User: The target is an antibiotic biosynthesis monooxygenase from Alteromonadales: MYCIFATITPKKEHFRDARAAILSILEPTRSETGCNQFDVHTDEEFSVLYLYEQWIDQAALKSHYEKGYTKRVFASYEHWLAKPVDIKSFTLLD

The starting binder is a nanobody: QLQLQESGPGLVKPSETLSLTCTVSGGLVLVFGTVDGWIRQPPGKGLEWIGHISFLRTLKYNPSLENRVTISVDTSKNQFSLKLSSVTAADTAVYYCARADEDTLEILHRGQGTLVTVSS

What is the site like?

Advisor: It spans target helices carrying L61, K62, Y65, K71, F74 and E78, a loop from L81 to V85, and strand residues including D86 and I87, so it mixes hydrophobic and charged side chains. The starting nanobody has no reliable predicted placement on the target. Numbering runs sequentially along each chain, without an antibody scheme. All structures and outcomes here are computed, and none is confirmed by experiment.

User: What do F55Y, L56I and R57K in the binder's CDR2 do?

Advisor: Together they are predicted to be harmful, although each mutation is chemically conservative. The binder has no dependable pose before or after, so contacts cannot explain the result.

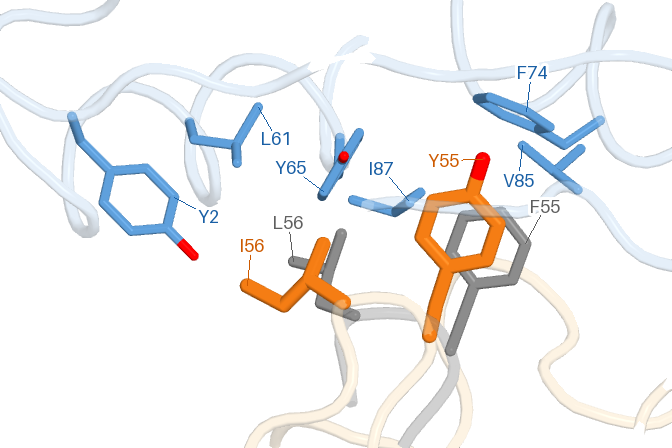
F55Y and L56I near target Y65, F74 and I87, with old side chains gray, new ones orange and target residues blue. Each close-up shows one of several predicted models, with close polar atoms joined by dashes; some don't hold up in repeat predictions, and the text doesn't count them.

User: What about L28W, F55I and E102T, one in each CDR?

Advisor: This step underperforms in silico. The placement remains uncertain, leaving no contacts to interpret, and the starting design stays.

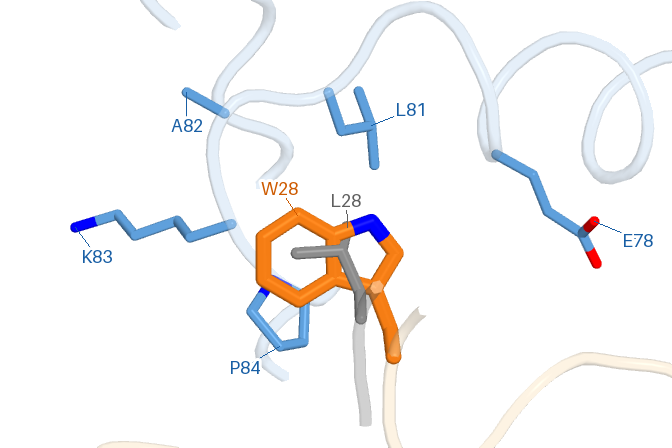
L28W beside target L81, K83 and P84.

User: And L56M alone?

Advisor: It is a predicted gain and becomes the best design so far. The binder now takes a defined pose, with M56 in CDR2 against target Y65 and I87. Methionine is hydrophobic like leucine but unbranched and more flexible, which may help it fit this surface.

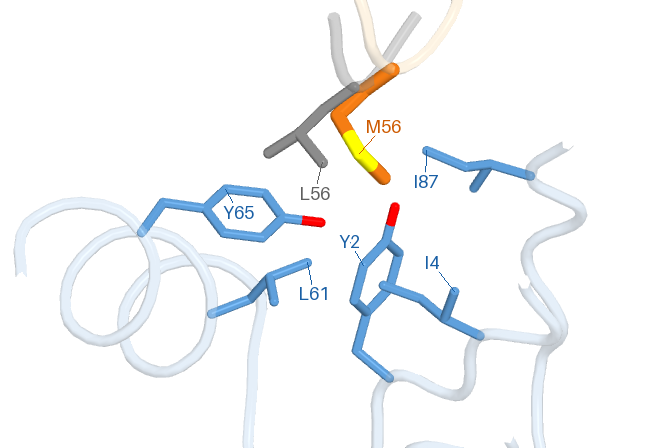
L56M among target L61, Y65 and I87.

User: Building on that, how do V31T in CDR1 and S54N and T58I in CDR2 fare?

Advisor: They bring a large predicted loss. Binder V31 only grazes target E78, and binder S54 and T58 have no lasting contacts, yet the mutations leave the pose uncertain. The contacts offer little explanation, and no single mutation can be blamed.

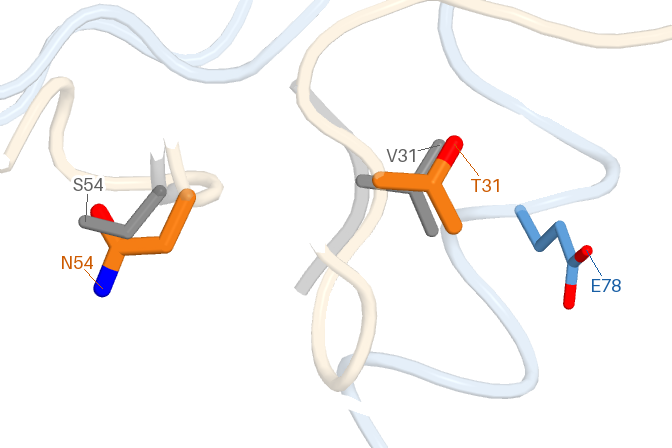
V31T and S54N, shown with target E78.

User: What if T58I comes with V29F and F32L in CDR1?

Advisor: The combination is predicted to be helpful, and all three carry forward. Binder F29 rests on target P84, which valine only brushes; aromatic rings often pack well on proline. Binder L32 keeps the contacts with target Y65 and F74, while binder I58 does not consistently touch the target.

Elsewhere, binder L30, F55 and M56 gain target P84, Y65 and L61, respectively. Binder M56 leaves target I87, and binder D103 loses a salt bridge to target K62. This step alone cannot divide the credit.

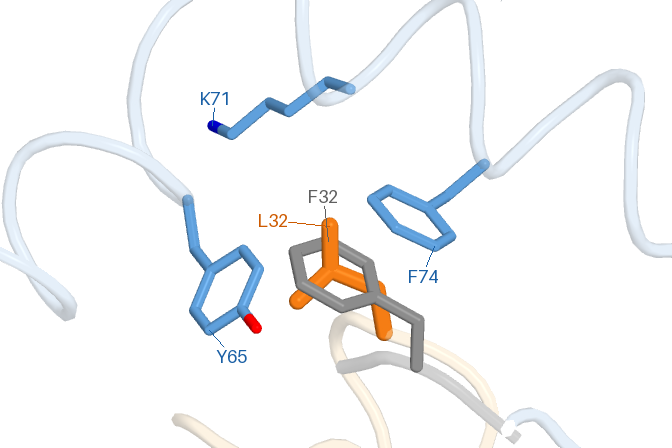
F32L next to target Y65, K71 and F74.

User: How does M56W compare with that design?

Advisor: It underperforms badly in silico. Binder M56 lies against target L61, K62 and Y65, whereas tryptophan leaves no reliable pose. Its rigid double ring may be too bulky for this helical patch.

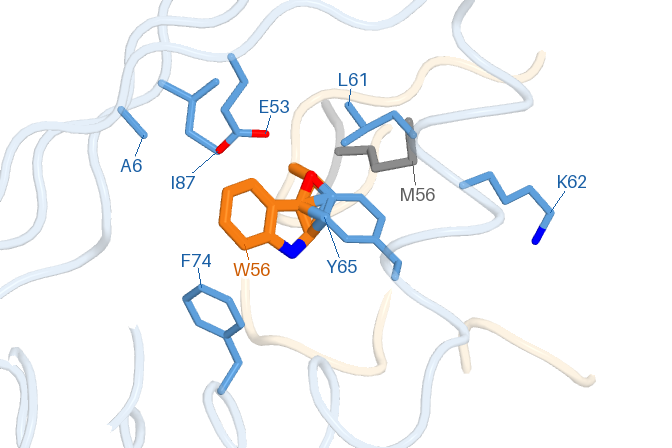
M56W near target L61, K62 and Y65.

User: What happens with L28F, F29L and F55Y?

Advisor: The result is a predicted loss. Binder F28 adds target E78 and A82 to leucine's contacts with L81, K83 and P84, and binder L29 still meets P84. But binder Y55 keeps only target Y65, giving up F74, V85 and I87. Binder E102 gains a salt bridge to target K62, and binder L30 loses P84. The reduced hydrophobic packing at position 55 may outweigh the additions, though that mutation is not isolated.

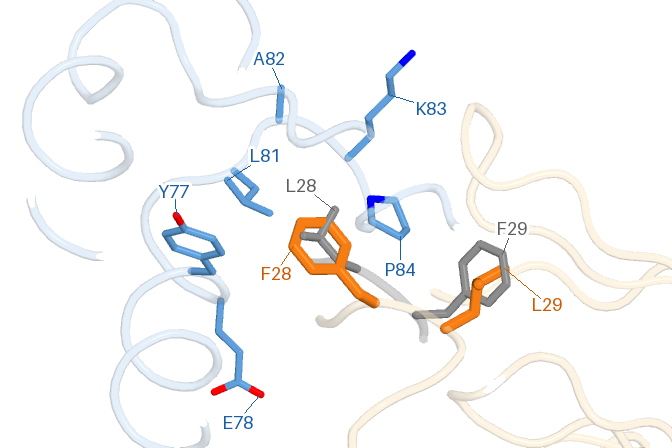
L28F and F29L beside target E78, L81 and P84.

User: And L28Y, F55G and R57V?

Advisor: They are predicted to be very harmful, leaving no dependable placement. In the best design so far, binder L28 and F55 both pack against the target, and binder R57 hydrogen-bonds to the backbone of target V85 while lying on I87. Glycine removes an entire aromatic side chain, but any of the three could contribute.

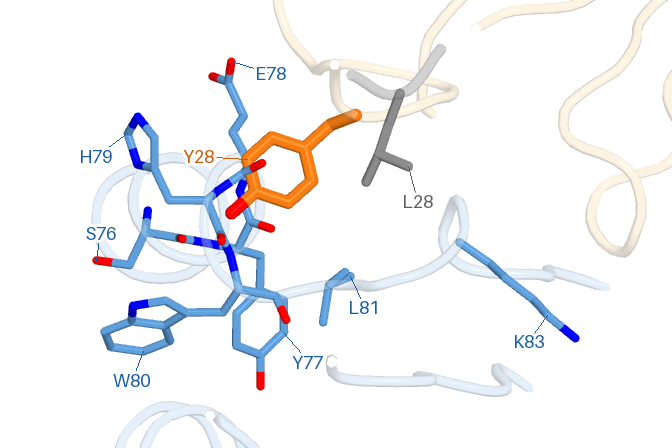
L28Y laid onto the earlier design's pose, near target E78, L81 and K83.

User: What does the reversal L32F do by itself?

Advisor: It gives a large predicted loss. Binder L32 contacts target Y65 and F74; phenylalanine touches both and K71 too, so the contacts alone do not explain the drop. Leucine's smaller, nonaromatic shape may fit better, which suggests F32L contributes to the earlier gain.

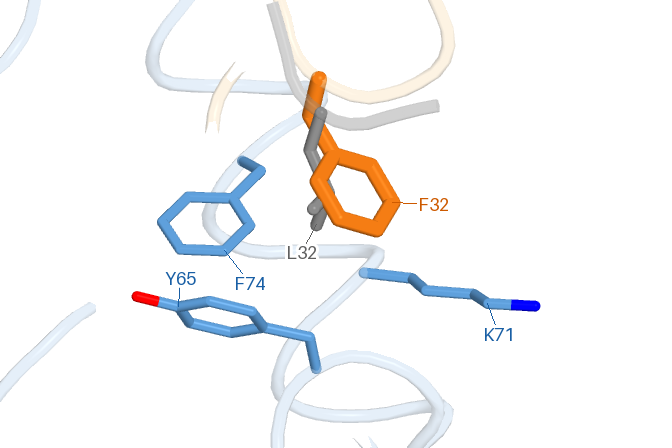
L32F against target Y65, K71 and F74.

User: Suppose L32F is combined with S54N and M56L?

Advisor: That design strongly underperforms in silico. Binder positions 32 and 56 both contact target Y65 beforehand, and afterward the pose is unresolved. L32F is costly alone, so this says little about its partners.

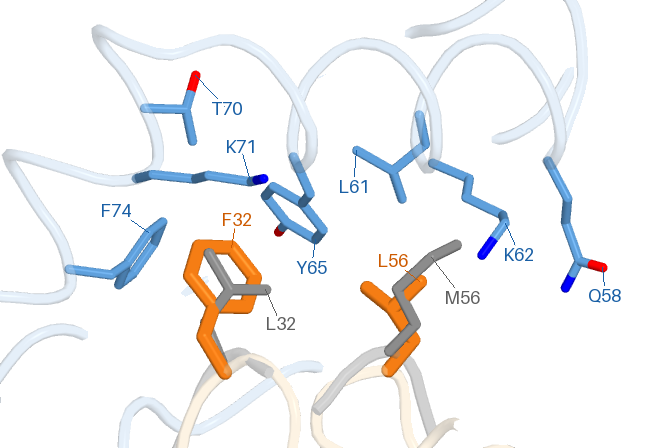
M56L and L32F around target L61, Y65 and F74.

User: How about L28V, F55Y and R57K?

Advisor: The predicted loss is large. The original binder residues all touch the target's L81 to V85 loop, and their replacements yield no trustworthy pose. Valine is shorter than leucine, tyrosine adds a polar hydroxyl, and lysine lacks arginine's broad hydrogen-bonding tip. Any of these differences might matter.

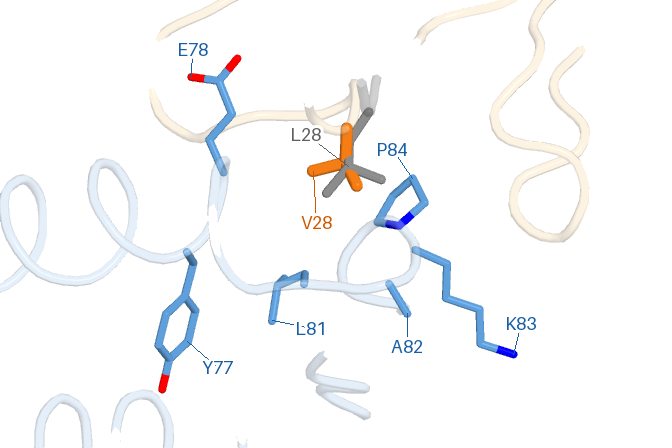
L28V by target L81, K83 and P84.

User: What does M56F do?

Advisor: It is predicted to be very harmful. Methionine's packing on target L61, K62 and Y65 gives way to an uncertain placement. As with tryptophan, a rigid aromatic ring seems poorly suited here.

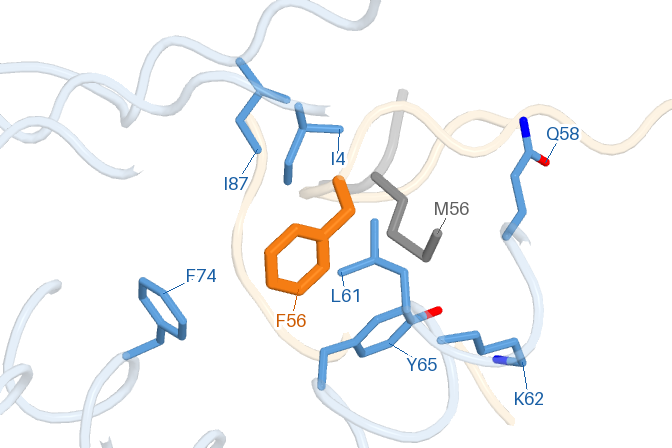
M56F among target L61, K62 and Y65.

User: And L28W on its own?

Advisor: It underperforms by a wide margin in silico. Binder W28 keeps target K83 and P84 but trades L81 for A82. Binder F29 and L30 both lose P84, and binder framework residue T75 loses its hydrogen bond to target D86. A new salt bridge from binder E102 to target K62 does not compensate. The large ring plausibly displaces its neighbors from the target loop.

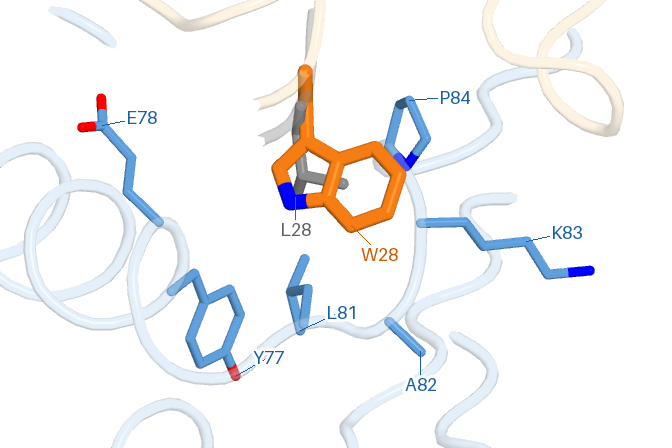
L28W alongside target L81, A82 and P84.

User: What is the effect of R57I in CDR2?

Advisor: A large predicted loss follows. Binder R57 hydrogen-bonds to the backbone of target V85 and leans on I87, but with isoleucine the binder cannot be placed reliably. A shorter side chain that branches near the backbone may fit poorly where the target's loop runs into a strand.

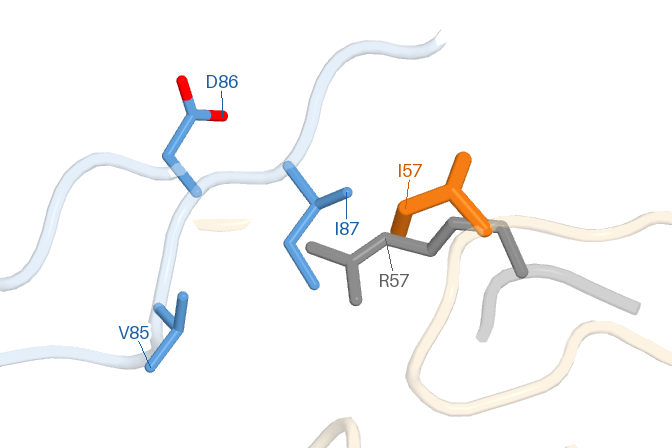
R57I beside target V85, D86 and I87.

User: What about the reversal M56L alone?

Advisor: That is a predicted loss. Binder L56 touches the same target residues as methionine, L61, K62 and Y65, so the contacts do not explain it, and the difference presumably lies in finer fit. This agrees with the earlier gain from L56M. Leucine costs less than either aromatic replacement, consistent with a patch that prefers a slender, flexible side chain.

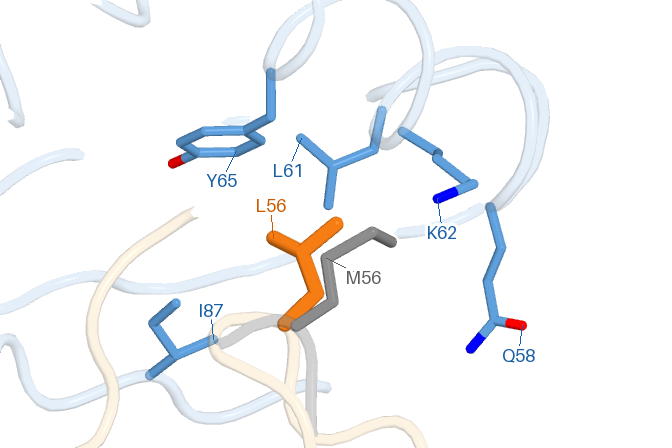
M56L near target L61, K62 and Y65.

User: How does R57E fare?

Advisor: It is predicted to be harmful. In place of arginine's contacts, binder E57 makes a hydrogen bond to the backbone of target I87. It also brings a negative charge close to target D86, and repulsion between the two acids may add to the cost of losing arginine's fit.

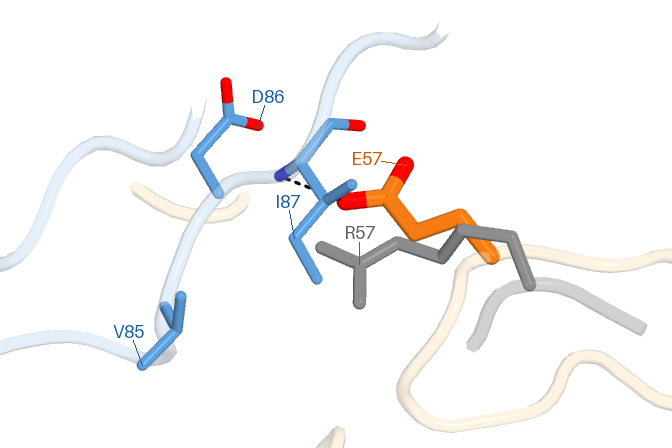
R57E next to target V85, D86 and I87.

User: And R57Y?

Advisor: Tyrosine underperforms in silico. Binder Y57 keeps both the hydrogen bond to the backbone of target V85 and the packing against I87. The losses appear elsewhere: binder L30 leaves target P84, and binder T75 no longer hydrogen-bonds to target D86. Making room for the ring may shift the binder, so preserving a residue's own contacts need not preserve those around it.

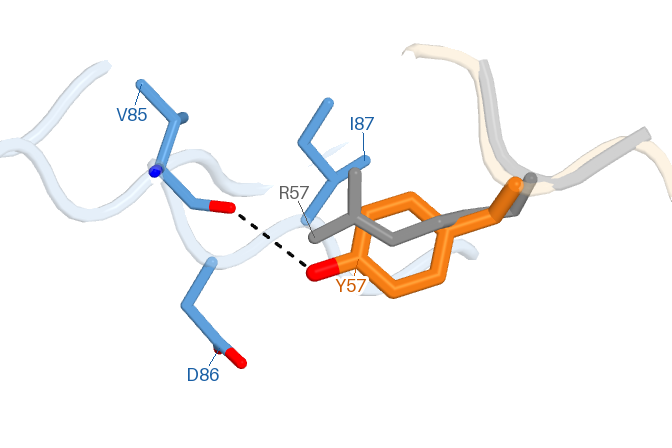
R57Y alongside target V85, D86 and I87.

User: What does L30G in CDR1 do?

Advisor: It outperforms the best design so far in silico and is carried forward. Binder L30 rests on target P84, whereas glycine has no lasting contact with the target, so the contacts do not account for the gain. Glycine may relieve crowding, or let CDR1 adopt a backbone shape that seats the neighboring residues better.

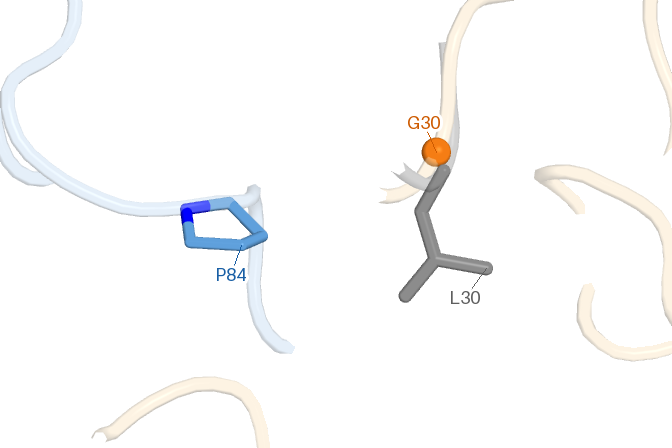
L30G beside target P84.

User: From there, what happens with L32Y, F55M and R57L?

Advisor: This step is predicted to be very harmful. Beforehand, binder L32 lies against target Y65, K71 and F74, binder F55 covers Y65, F74, V85 and I87, and binder R57 engages V85 and I87. Afterward, no dependable pose remains. The loss is consistent with the earlier costs of an aromatic ring at position 32 and of replacing R57, but the three effects cannot be separated.

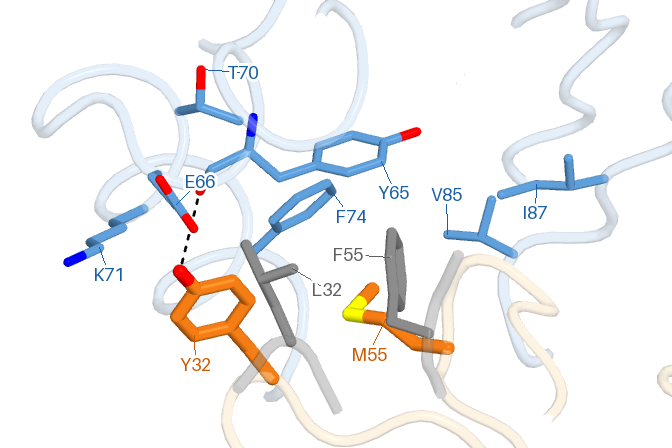
L32Y and F55M among target Y65, K71, F74, V85 and I87.

User: Which design is best overall?

Advisor: It is the one from the L30G step, carrying V29F, L30G, F32L, L56M and T58I. It far outperforms the starting nanobody in silico, and confidence in its predicted interface is moderate.

Its sequence is: QLQLQESGPGLVKPSETLSLTCTVSGGLFGVLGTVDGWIRQPPGKGLEWIGHISFMRILKYNPSLENRVTISVDTSKNQFSLKLSSVTAADTAVYYCARADEDTLEILHRGQGTLVTVSS

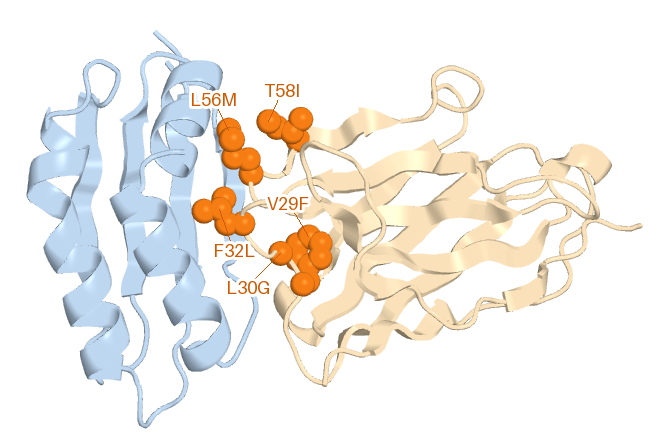
The whole final complex, with the target pale blue, the binder pale orange and the side chains that differ from the start as orange spheres.

User: What does this target want from a binder?

Advisor: The predictions favor closely fitted hydrophobic side chains around target Y65 and F74. That means leucine rather than phenylalanine at binder position 32, and flexible methionine at 56, which reaches target L61, K62 and Y65. Binder F55 spans from this helical patch to target V85 and I87. Every design replacing it does worse, though it is never changed alone.

Along the target's L81 to P84 stretch, the predictions favor leucine at binder position 28 and glycine at 30, with F29 resting on P84, although the separate contribution of F29 is unknown. At binder position 57, arginine does better than isoleucine, glutamate or tyrosine, pairing a hydrogen bond to the target backbone with packing on I87. Binder V31 meets target E78, and the framework takes part too: binder T75 and N78 touch target P84, and T75 hydrogen-bonds to target D86.

The predictions argue against tryptophan at binder position 28, aromatic rings at 32 and 56, and an acid at 57 beside target D86. At this site, fit appears to matter more than added bulk or extra contacts.